Mutations in a nanobody designed against an ABM domain-containing protein

The target, an ABM domain-containing protein from Gammaproteobacteria, has the sequence: MTIQADKKVVQTADTINNLVIVDIKPEFNQKFKAVVVLEMAQSLKVEDGVLAMYALTKKDNPNRWYFYEIYASEQAYQQHSQTPHFKDYLDQTAEMVQDKQAIEIVPSLLMNKGGLSFRD

The starting nanobody has the sequence: QVQLVEYGGGSVQAGGYLRLSCVASGSKFLFNYMGWYRQAPGKERELVASINEFSRANYADSVKGRFTISRDNAKNTVYLQMNSLKPEDTAVYYCAASRSGGSSYDYWGQGTQVTVSS

Predicted structure:
């Protein structure tokens, strides 16, 4: 009998990497941060197809947000975009967003040591 | 209010090509998904191609290799390049867009007729 370890999803040709830049209206930056951090935490917690989520701001412009997200597959991304918590995020932030850019990328190398997390 | 308007429909001989475009106006947001559907007389509306905001596309088997969907996020516009057209591609082509990745699209255009004669 072979027991398969299912604790870690390996990146494959099907793994999806999304890079997003979101510019927030200055008066909403704190509110946006509160909303997006909760949505990302929920996504990572409950969606097996969400492999990683990173949120960053530009040092000299805290209203410019960078999101780097890794999904197990295109279907996993589609499922994420249909979740109640993602739809709630869209509803709450609709008036806060000044601009959103979806950046087409190809990952050349992704590595980490595991156990890396930060939330300010 | 969001409006989707299709352009580029018309009549063409089999083996020819057409390029459709669909311009979305009145939107304050980037659509997660945009797509093209078609409906031939007496048939149900069917997906032709879809594309997400990262330009990852999906195609119906009947058009793979012949049609190419693309989008310009800055212009809120989606395109369908239709090559090697066949009479069975004759249909009204509809543009659709969704704010989330829902299984149903929130916004639809009025449609544009494509007619392919043999």
């Amino acid at each position: 009998m072979t027991i398969q370890a299912d604790k870690k999803v390996v990146q494959t040709a099907d793994t999806i990497n999304n890079l997003v830049i979101v510019d927030i209206k200055p008066e909403f930056n704190q509110k946006f941060k509160a909303v997006v951090v909760l949505e990302m935490a929920q996504s990572l917690k409950v969606e097996d197809g969400v492999l990683a989520m990173y949120a960053l701001t530009k040092k000299d412009n805290p209203n410019r947000w960078y999101f780097y997200e890794i999904y197990a597959s295109e279907q996993a991304y589609q499922q994420h975009s249909q979740t109640p918590h993602f739809k709630d995020y869209l509803d709450q932030t609709a008036e806060m967003v000044q601009d959103k850019q979806a950046i087409e990328i190809v990952p050349s190398l992704l590595m980490n040591k595991g156990g890396l997390s930060f939330r300010d | 209010q969001v409006q989707l308007v299709e352009y580029g429909g018309g009549s063409v001989q089999a083996g020819g090509y057409l390029r459709l475009s669909c311009v979305a106006s009145g939107s304050k947001f980037l659509f997660n998904y945009m797509g093209w559907y078609r409906q031939a007389p007496g048939k149900e509306r069917e997906l032709v191609a879809s594309i997400n905001e990262f330009s990852r596309a999906n195609y119906a088997d009947s058009v793979k290799g012949r049609f190419t969907i693309s989008r310009d996020n800055a212009k809120n516009t989606v395109y369908l390049q239709m090559n090697s057209l066949k009479p069975e591609d004759t249909a009204v082509y509809y543009c659709a867009a969704s704010r989330s990745g829902g299984s149903s699209y929130d916004y639809w255009g009025q449609g544009t007729q494509v007619t392919v004669s043999s």

The site combines a helical surface, which includes target Glu74, Tyr77, Gln78, Ser81, Gln82, Lys87 and Leu90, with strands spanning Ile16 to Val20 and Lys100 to Ile103, followed by Glu104 in a loop. The binder's CDR3 loop lies against the helical part, while CDR1 and CDR2 touch both helix and strand. Residues are numbered sequentially along each chain, not by an antibody scheme. All structures and binding effects described here are computed, and none is measured in a laboratory.

The first trial makes S100P in CDR3, where the binder's serine rests against target Lys87. What S100P produces is weaker predicted binding than in the starting design, which remains the current lead. The proline touches target Leu90 instead, and two salt bridges disappear along with the backbone hydrogen bond from binder Gly101 to target Ser81. The rigid ring probably distorts this part of the loop.

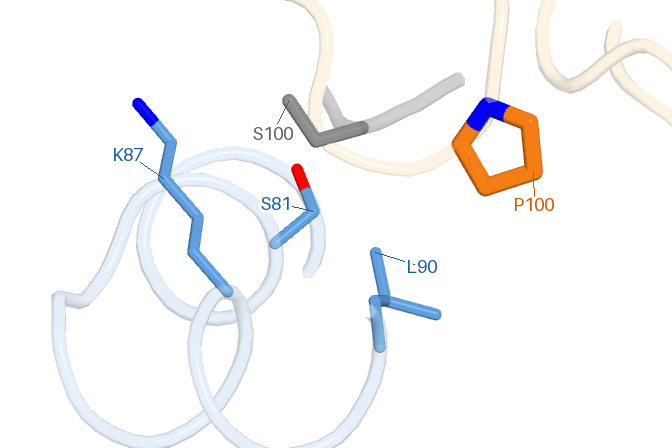
S100P is shown with the old side chain in gray, the new one in orange, and target Ser81, Lys87 and Leu90 in blue. These views use one predicted model apiece and draw its polar contacts as dashes; some don't hold up in repeat predictions, and the text doesn't count them.

Trial 2 makes G102P, at a CDR3 glycine that only grazes target Gln82. Predicted affinity following G102P turns out higher, and this design becomes the current lead. The proline lies against target Gln78 and Gln82, and binder Ser103 gains a backbone hydrogen bond to that same glutamine, Gln82, although a few contacts lapse elsewhere. The ring likely adds contact surface while steadying the loop in a suitable shape.

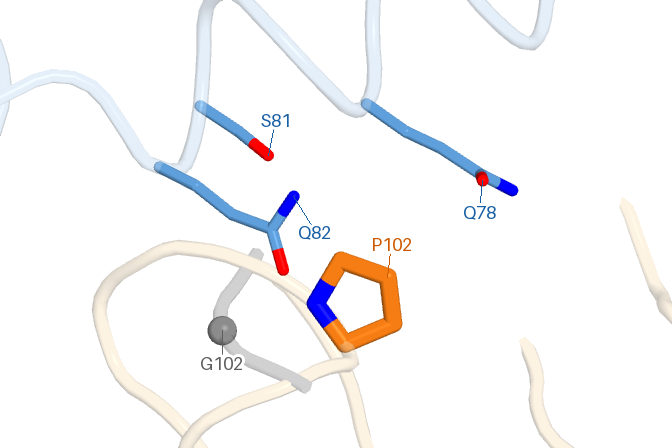
G102P is shown with target Gln78, Ser81 and Gln82.

Trial 3 combines R56L and S103D. In CDR2, Arg56 lies against target Ile16, hydrogen-bonds to Asn18 and forms a salt bridge with Glu74; in CDR3, Ser103 hydrogen-bonds to target Gln82. Modelled affinity after the pair is reduced, and neither is kept. The leucine retains only a simple contact with target Glu74, while the aspartate trades the Gln82 hydrogen bonds for a salt bridge with target Lys87. That bridge apparently cannot offset the polar bonds lost at both positions.

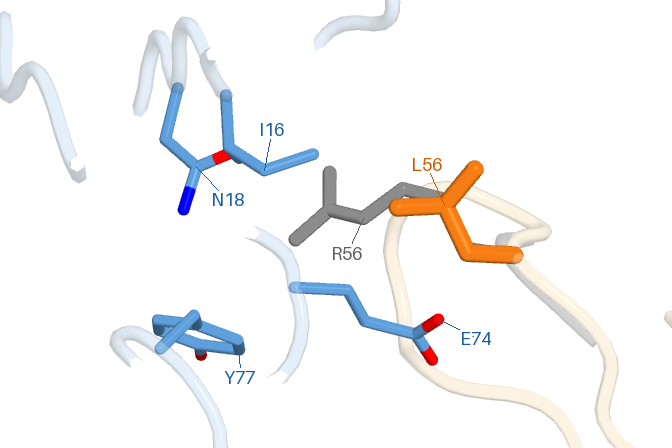
R56L is shown with target Ile16, Asn18, Glu74 and Tyr77.

Trial 4 pairs R56Y, at the same arginine, with G101E, at the CDR3 glycine that bonds backbone to backbone with target Ser81. Bearing these substitutions, the binder is predicted to bind far less strongly, and both are dropped. No reliable bound arrangement emerges. Losing the charge opposite target Glu74 or crowding the helix could each be responsible.

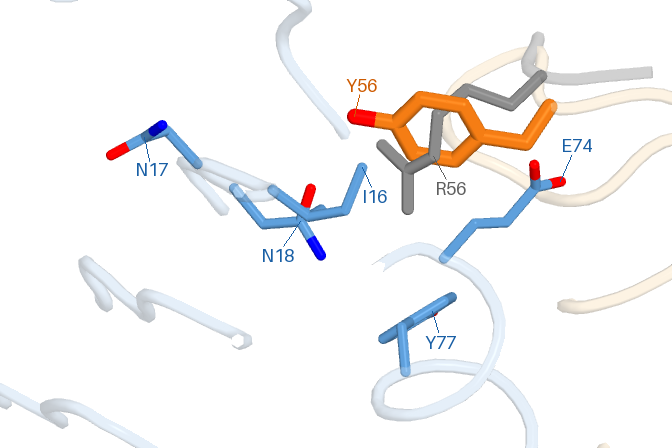
R56Y is shown with target Ile16, Asn18, Glu74 and Tyr77.

Trial 5 makes Y33F in CDR1, where the tyrosine hydrogen-bonds to target Glu74 and leans on Tyr77. With Y33F included, the binder is expected to track the current lead closely, so the tyrosine stays. The phenylalanine sits against target Tyr77 and Gln78, suggesting that the ring does the job without the hydroxyl.

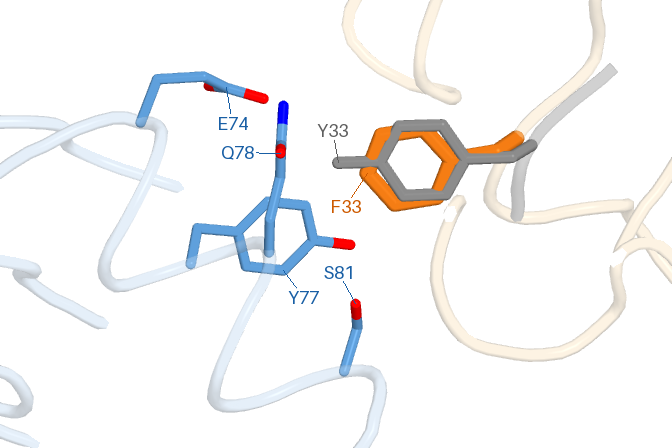
Y33F is shown with target Glu74, Tyr77, Gln78 and Ser81.

Trial 6 combines G101A and S103I, replacing the CDR3 residues that hydrogen-bond to target Ser81 and Gln82, respectively. Following these mutations, computed binding falls sharply, and the current lead stands. The alanine touches target Gln82 but loses the Ser81 bond, and the isoleucine only brushes Gln82. The loop seems to lose its close fit to the helix, through either mutation or both.

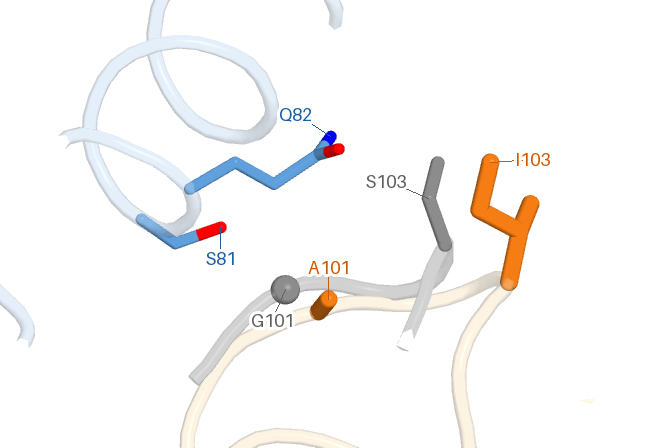
G101A and S103I are shown with target Ser81 and Gln82.

Trial 7 pairs R56Q with R99N. Arg56 engages target Ile16, Asn18 and Glu74, while Arg99 in CDR3 touches target Leu90 and forms a salt bridge with Asp91. What the pair produces is much weaker predicted binding, and it is set aside. The model gives no dependable complex. Both replacements are shorter and neutral, so two salt bridges are forfeited at once and their effects cannot be separated.

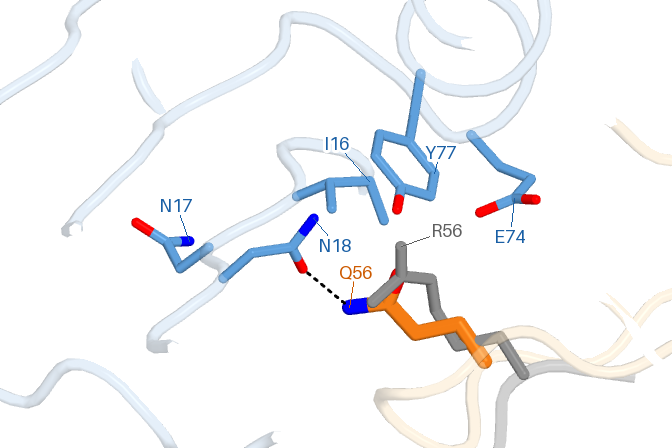
R56Q is shown with target Ile16, Asn18, Glu74 and Tyr77.

Trial 8 combines S55K and R99Y. Ser55 in CDR2 hydrogen-bonds to target Glu104, and Arg99 contacts target Leu90 and Asp91. Predicted affinity following these mutations turns out higher, and both join G102P in the current lead. The lysine forms a salt bridge with target Glu104, whereas the tyrosine only skims target Phe86 and Leu90. CDR1 also gains contacts: binder Lys28 pairs with target Glu95, and binder Phe29 settles against target Ala94 and Val97. The gain may come from the new charge pair, the added CDR1 contacts or both, and neither mutation can be credited alone.

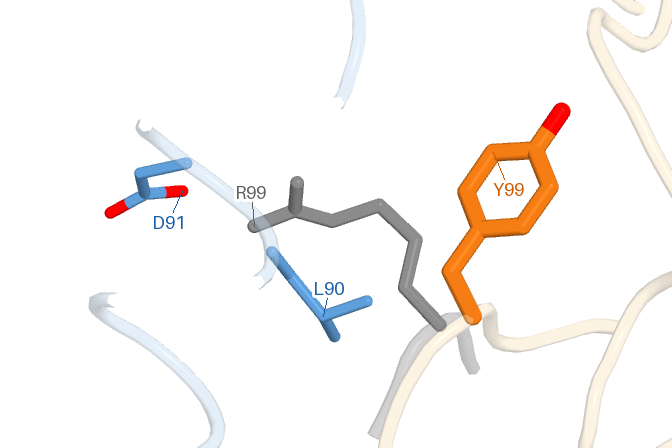
R99Y is shown with target Leu90 and Asp91.

Trial 9 makes F54Q in CDR2, where the phenylalanine lies across target Asn18, Leu19, Val20, Ala102 and Ile103. Modelled affinity after F54Q is greatly reduced, and the mutation is dropped. No credible placement on the target results. A flexible polar amide is probably a poor substitute for an aromatic ring on this largely nonpolar strand surface.

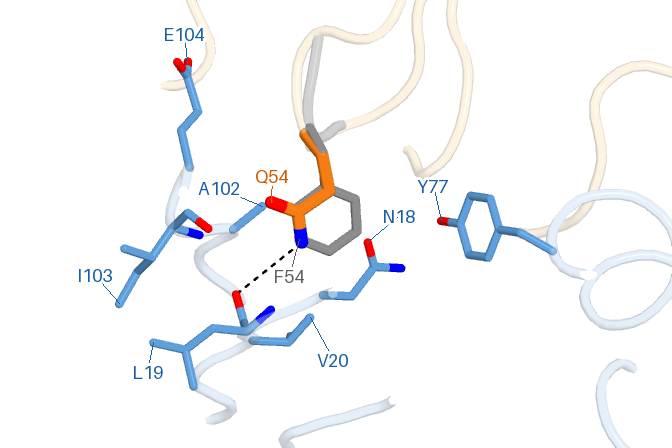
F54Q is shown with target Asn18, Leu19, Val20, Ala102 and Ile103.

Trial 10 applies Y33F to the current lead, in which the tyrosine rests against target Tyr77 and Gln78. Bearing Y33F, the binder is predicted to bind with about the same strength, and the tyrosine is retained. The phenylalanine makes the same contacts, again implying that the hydroxyl adds little.

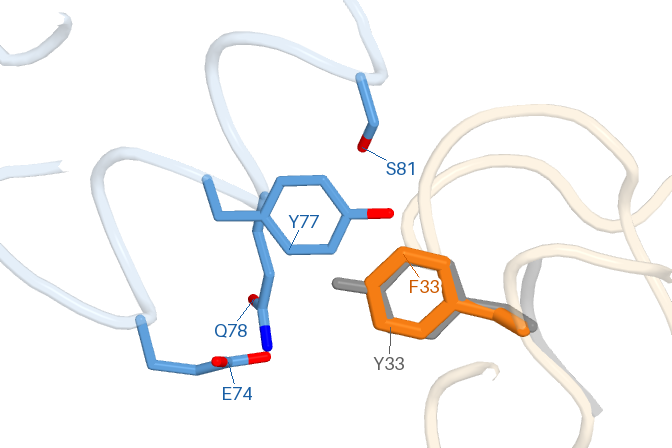
Y33F is shown with target Glu74, Tyr77, Gln78 and Ser81.

Trial 11 pairs F29E with G101R. Phe29 in CDR1 covers target Ala94, Val97 and Lys100, and Gly101 holds the backbone bond to target Ser81. With both included, the binder is expected to fall far short of the current lead, so neither is kept. Its position on the target becomes uncertain. A charge on a mostly nonpolar patch and a long side chain at a close backbone contact are both plausible causes.

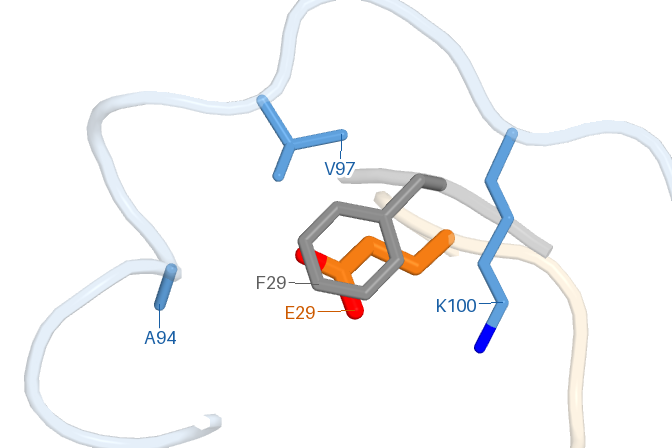
F29E is shown with target Ala94, Val97 and Lys100.

Trial 12 combines S100E and G101R, at the adjacent CDR3 residues that meet target Lys87 and Ser81. Following the pair, computed binding is much reduced, and the current lead stands. Although a glutamate could in principle pair with target Lys87, no trustworthy complex forms. Every variant replacing Gly101 has fared poorly, which suggests little room there, but each carries a second mutation.

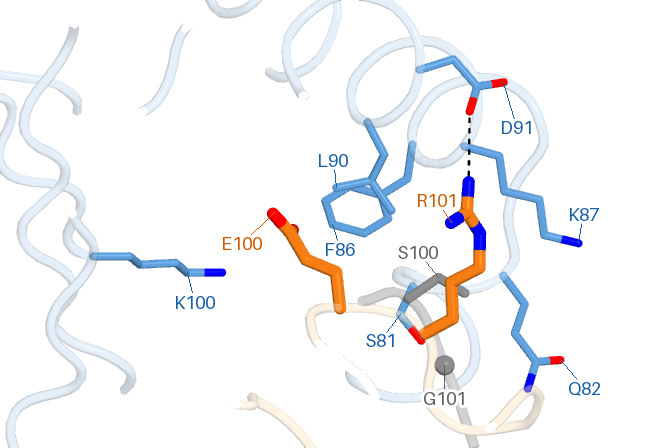
S100E and G101R are shown with target Ser81, Gln82, Lys87 and Leu90.

Trial 13 makes F54A, at the phenylalanine spanning the target strands around Val20 and Ala102. What F54A produces is far weaker predicted binding, and it is discarded. No bound arrangement is well supported. Alanine is nonpolar but small, so the position appears to need bulk as well as hydrophobicity.

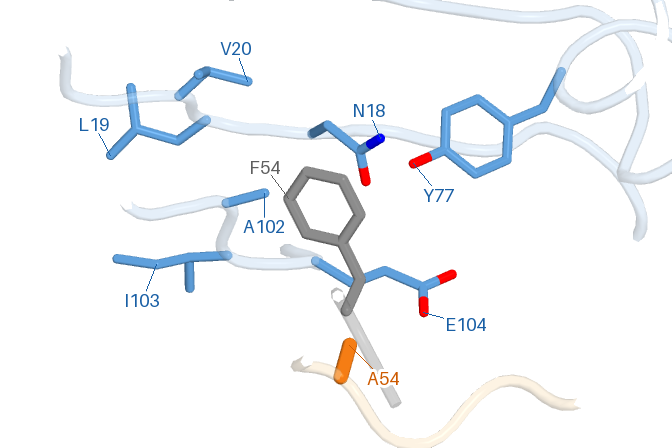
F54A is shown with target Asn18, Leu19, Val20, Ala102 and Ile103.

Trial 14 pairs S103L and S104D in CDR3. Ser103 hydrogen-bonds to target Gln82 through both backbone and side chain, while Ser104 has no lasting target contact. Predicted affinity following the pair turns out essentially unchanged, and it is not adopted. The leucine keeps the backbone bond and leans on Gln82. The aspartate forms a salt bridge with target Lys87, which binder Ser100 no longer touches. Gains and losses appear to cancel.

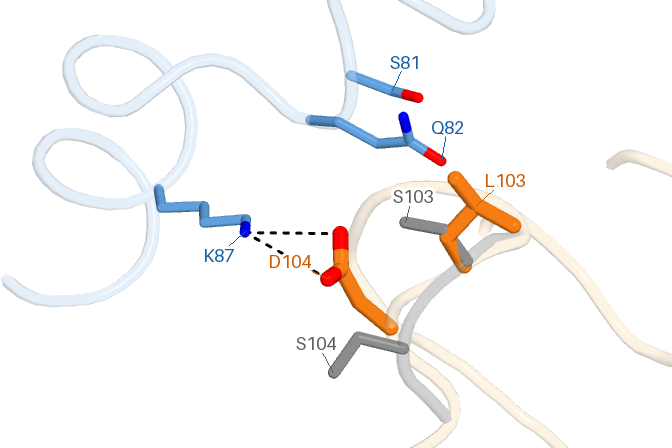
S103L and S104D are shown with target Ser81, Gln82 and Lys87.

Trial 15 makes F54S, replacing the ring that covers target Asn18 to Val20, Ala102 and Ile103. Modelled affinity after F54S drops steeply, and the phenylalanine stays. The variant has no convincing docked position. Like glutamine and alanine, serine presumably cannot cover the nonpolar patch.

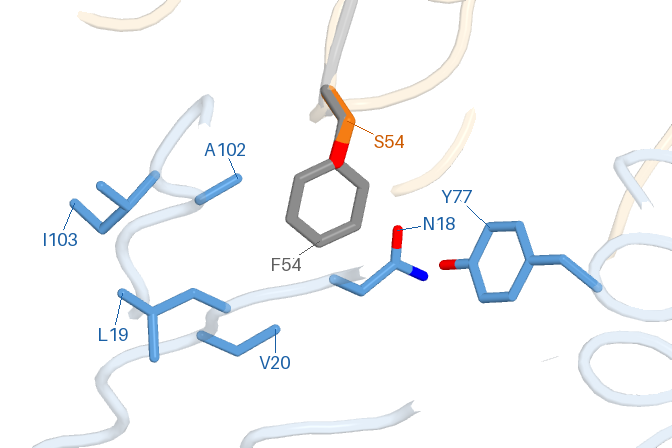
F54S, laid onto the earlier design's pose, is shown with target Asn18, Leu19, Val20, Ala102 and Ile103.

Trial 16 combines F29Y and Y99D. Phe29 contacts target Ala94, Val97 and Lys100, and Tyr99 lightly touches target Phe86 and Leu90. Bearing these substitutions, the binder is predicted to bind far less strongly, and both are dropped. The new tyrosine loses target Ala94, the aspartate sits against target Leu90, and binder Pro102 and Ser103 lose contacts with target Gln82. An acid near target Leu90 and Asp91 may displace CDR3, though the added hydroxyl in CDR1 could also contribute.

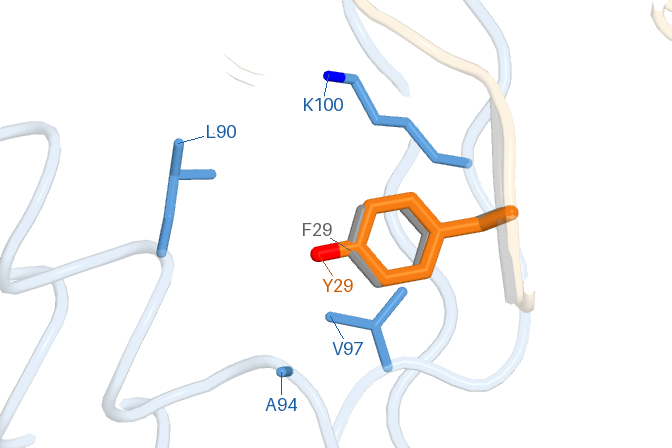
F29Y is shown with target Leu90, Ala94, Val97 and Lys100.

Trial 17 makes R56L alone, at the arginine that engages target Ile16, Asn18 and Glu74. With R56L included, the binder is expected to underperform the current lead by a wide margin, and the arginine is retained. The leucine merely touches target Glu74, and the hydrogen bond to that glutamate passes from binder Asn52 to Asn58. This single change supports the inference that the arginine's charge and reach matter.

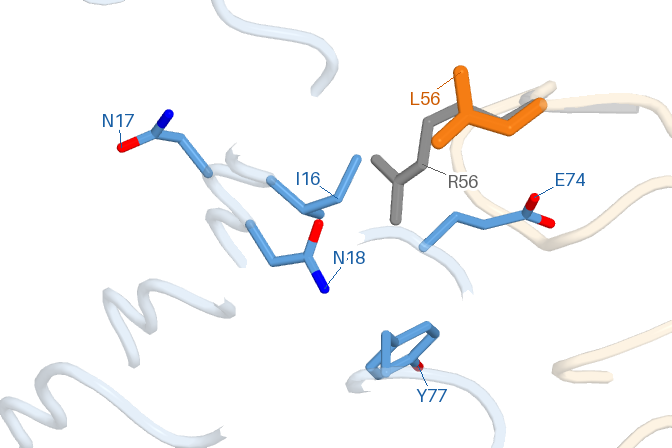
R56L is shown with target Ile16, Asn18, Glu74 and Tyr77.

The best design overall comes from trial 8 and carries S55K, R99Y and G102P. Its predicted binding is far better than that of the starting nanobody, and its modelled interface is moderately confident.

Its sequence is: QVQLVEYGGGSVQAGGYLRLSCVASGSKFLFNYMGWYRQAPGKERELVASINEFKRANYADSVKGRFTISRDNAKNTVYLQMNSLKPEDTAVYYCAASYSGPSSYDYWGQGTQVTVSS

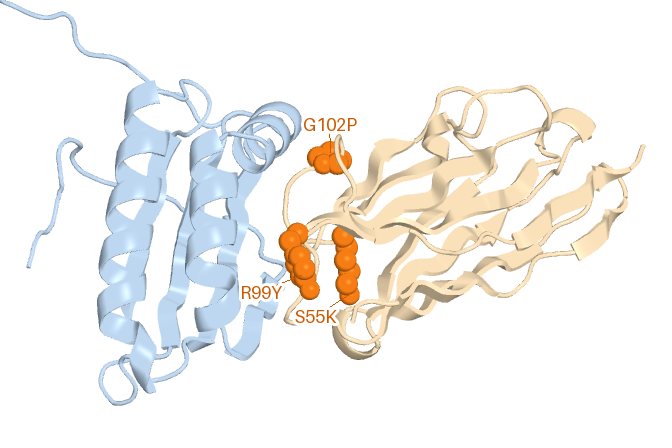
The whole final complex is shown with the target in pale blue, the binder in pale orange and the side chains that differ from the start as orange spheres.

The predictions favor two anchors in CDR2: a large nonpolar ring at binder position 54, over the target strands around Val20 and Ala102, and arginine at 56, reaching target Asn18 and Glu74. In CDR3 they favor proline at 102, against target Gln78 and Gln82, and probably glycine at 101, bonded to the target Ser81 backbone. Lysine at 55, opposite target Glu104, and tyrosine at 99 are favored as a pair. In CDR1, either tyrosine or phenylalanine suits position 33, and phenylalanine at 29 appears to suit target Ala94 and Val97. Position 103 seems to allow some variation if its backbone bond to target Gln82 survives.

The predictions argue against small or polar residues at binder position 54, neutral replacements at 56 and proline at 100. Less certainly, because these changes appear only in pairs, they also disfavor any side chain at 101 and acids at 29 or 99. A new salt bridge to target Lys87 brings no predicted gain in either variant that forms one while giving up existing contacts.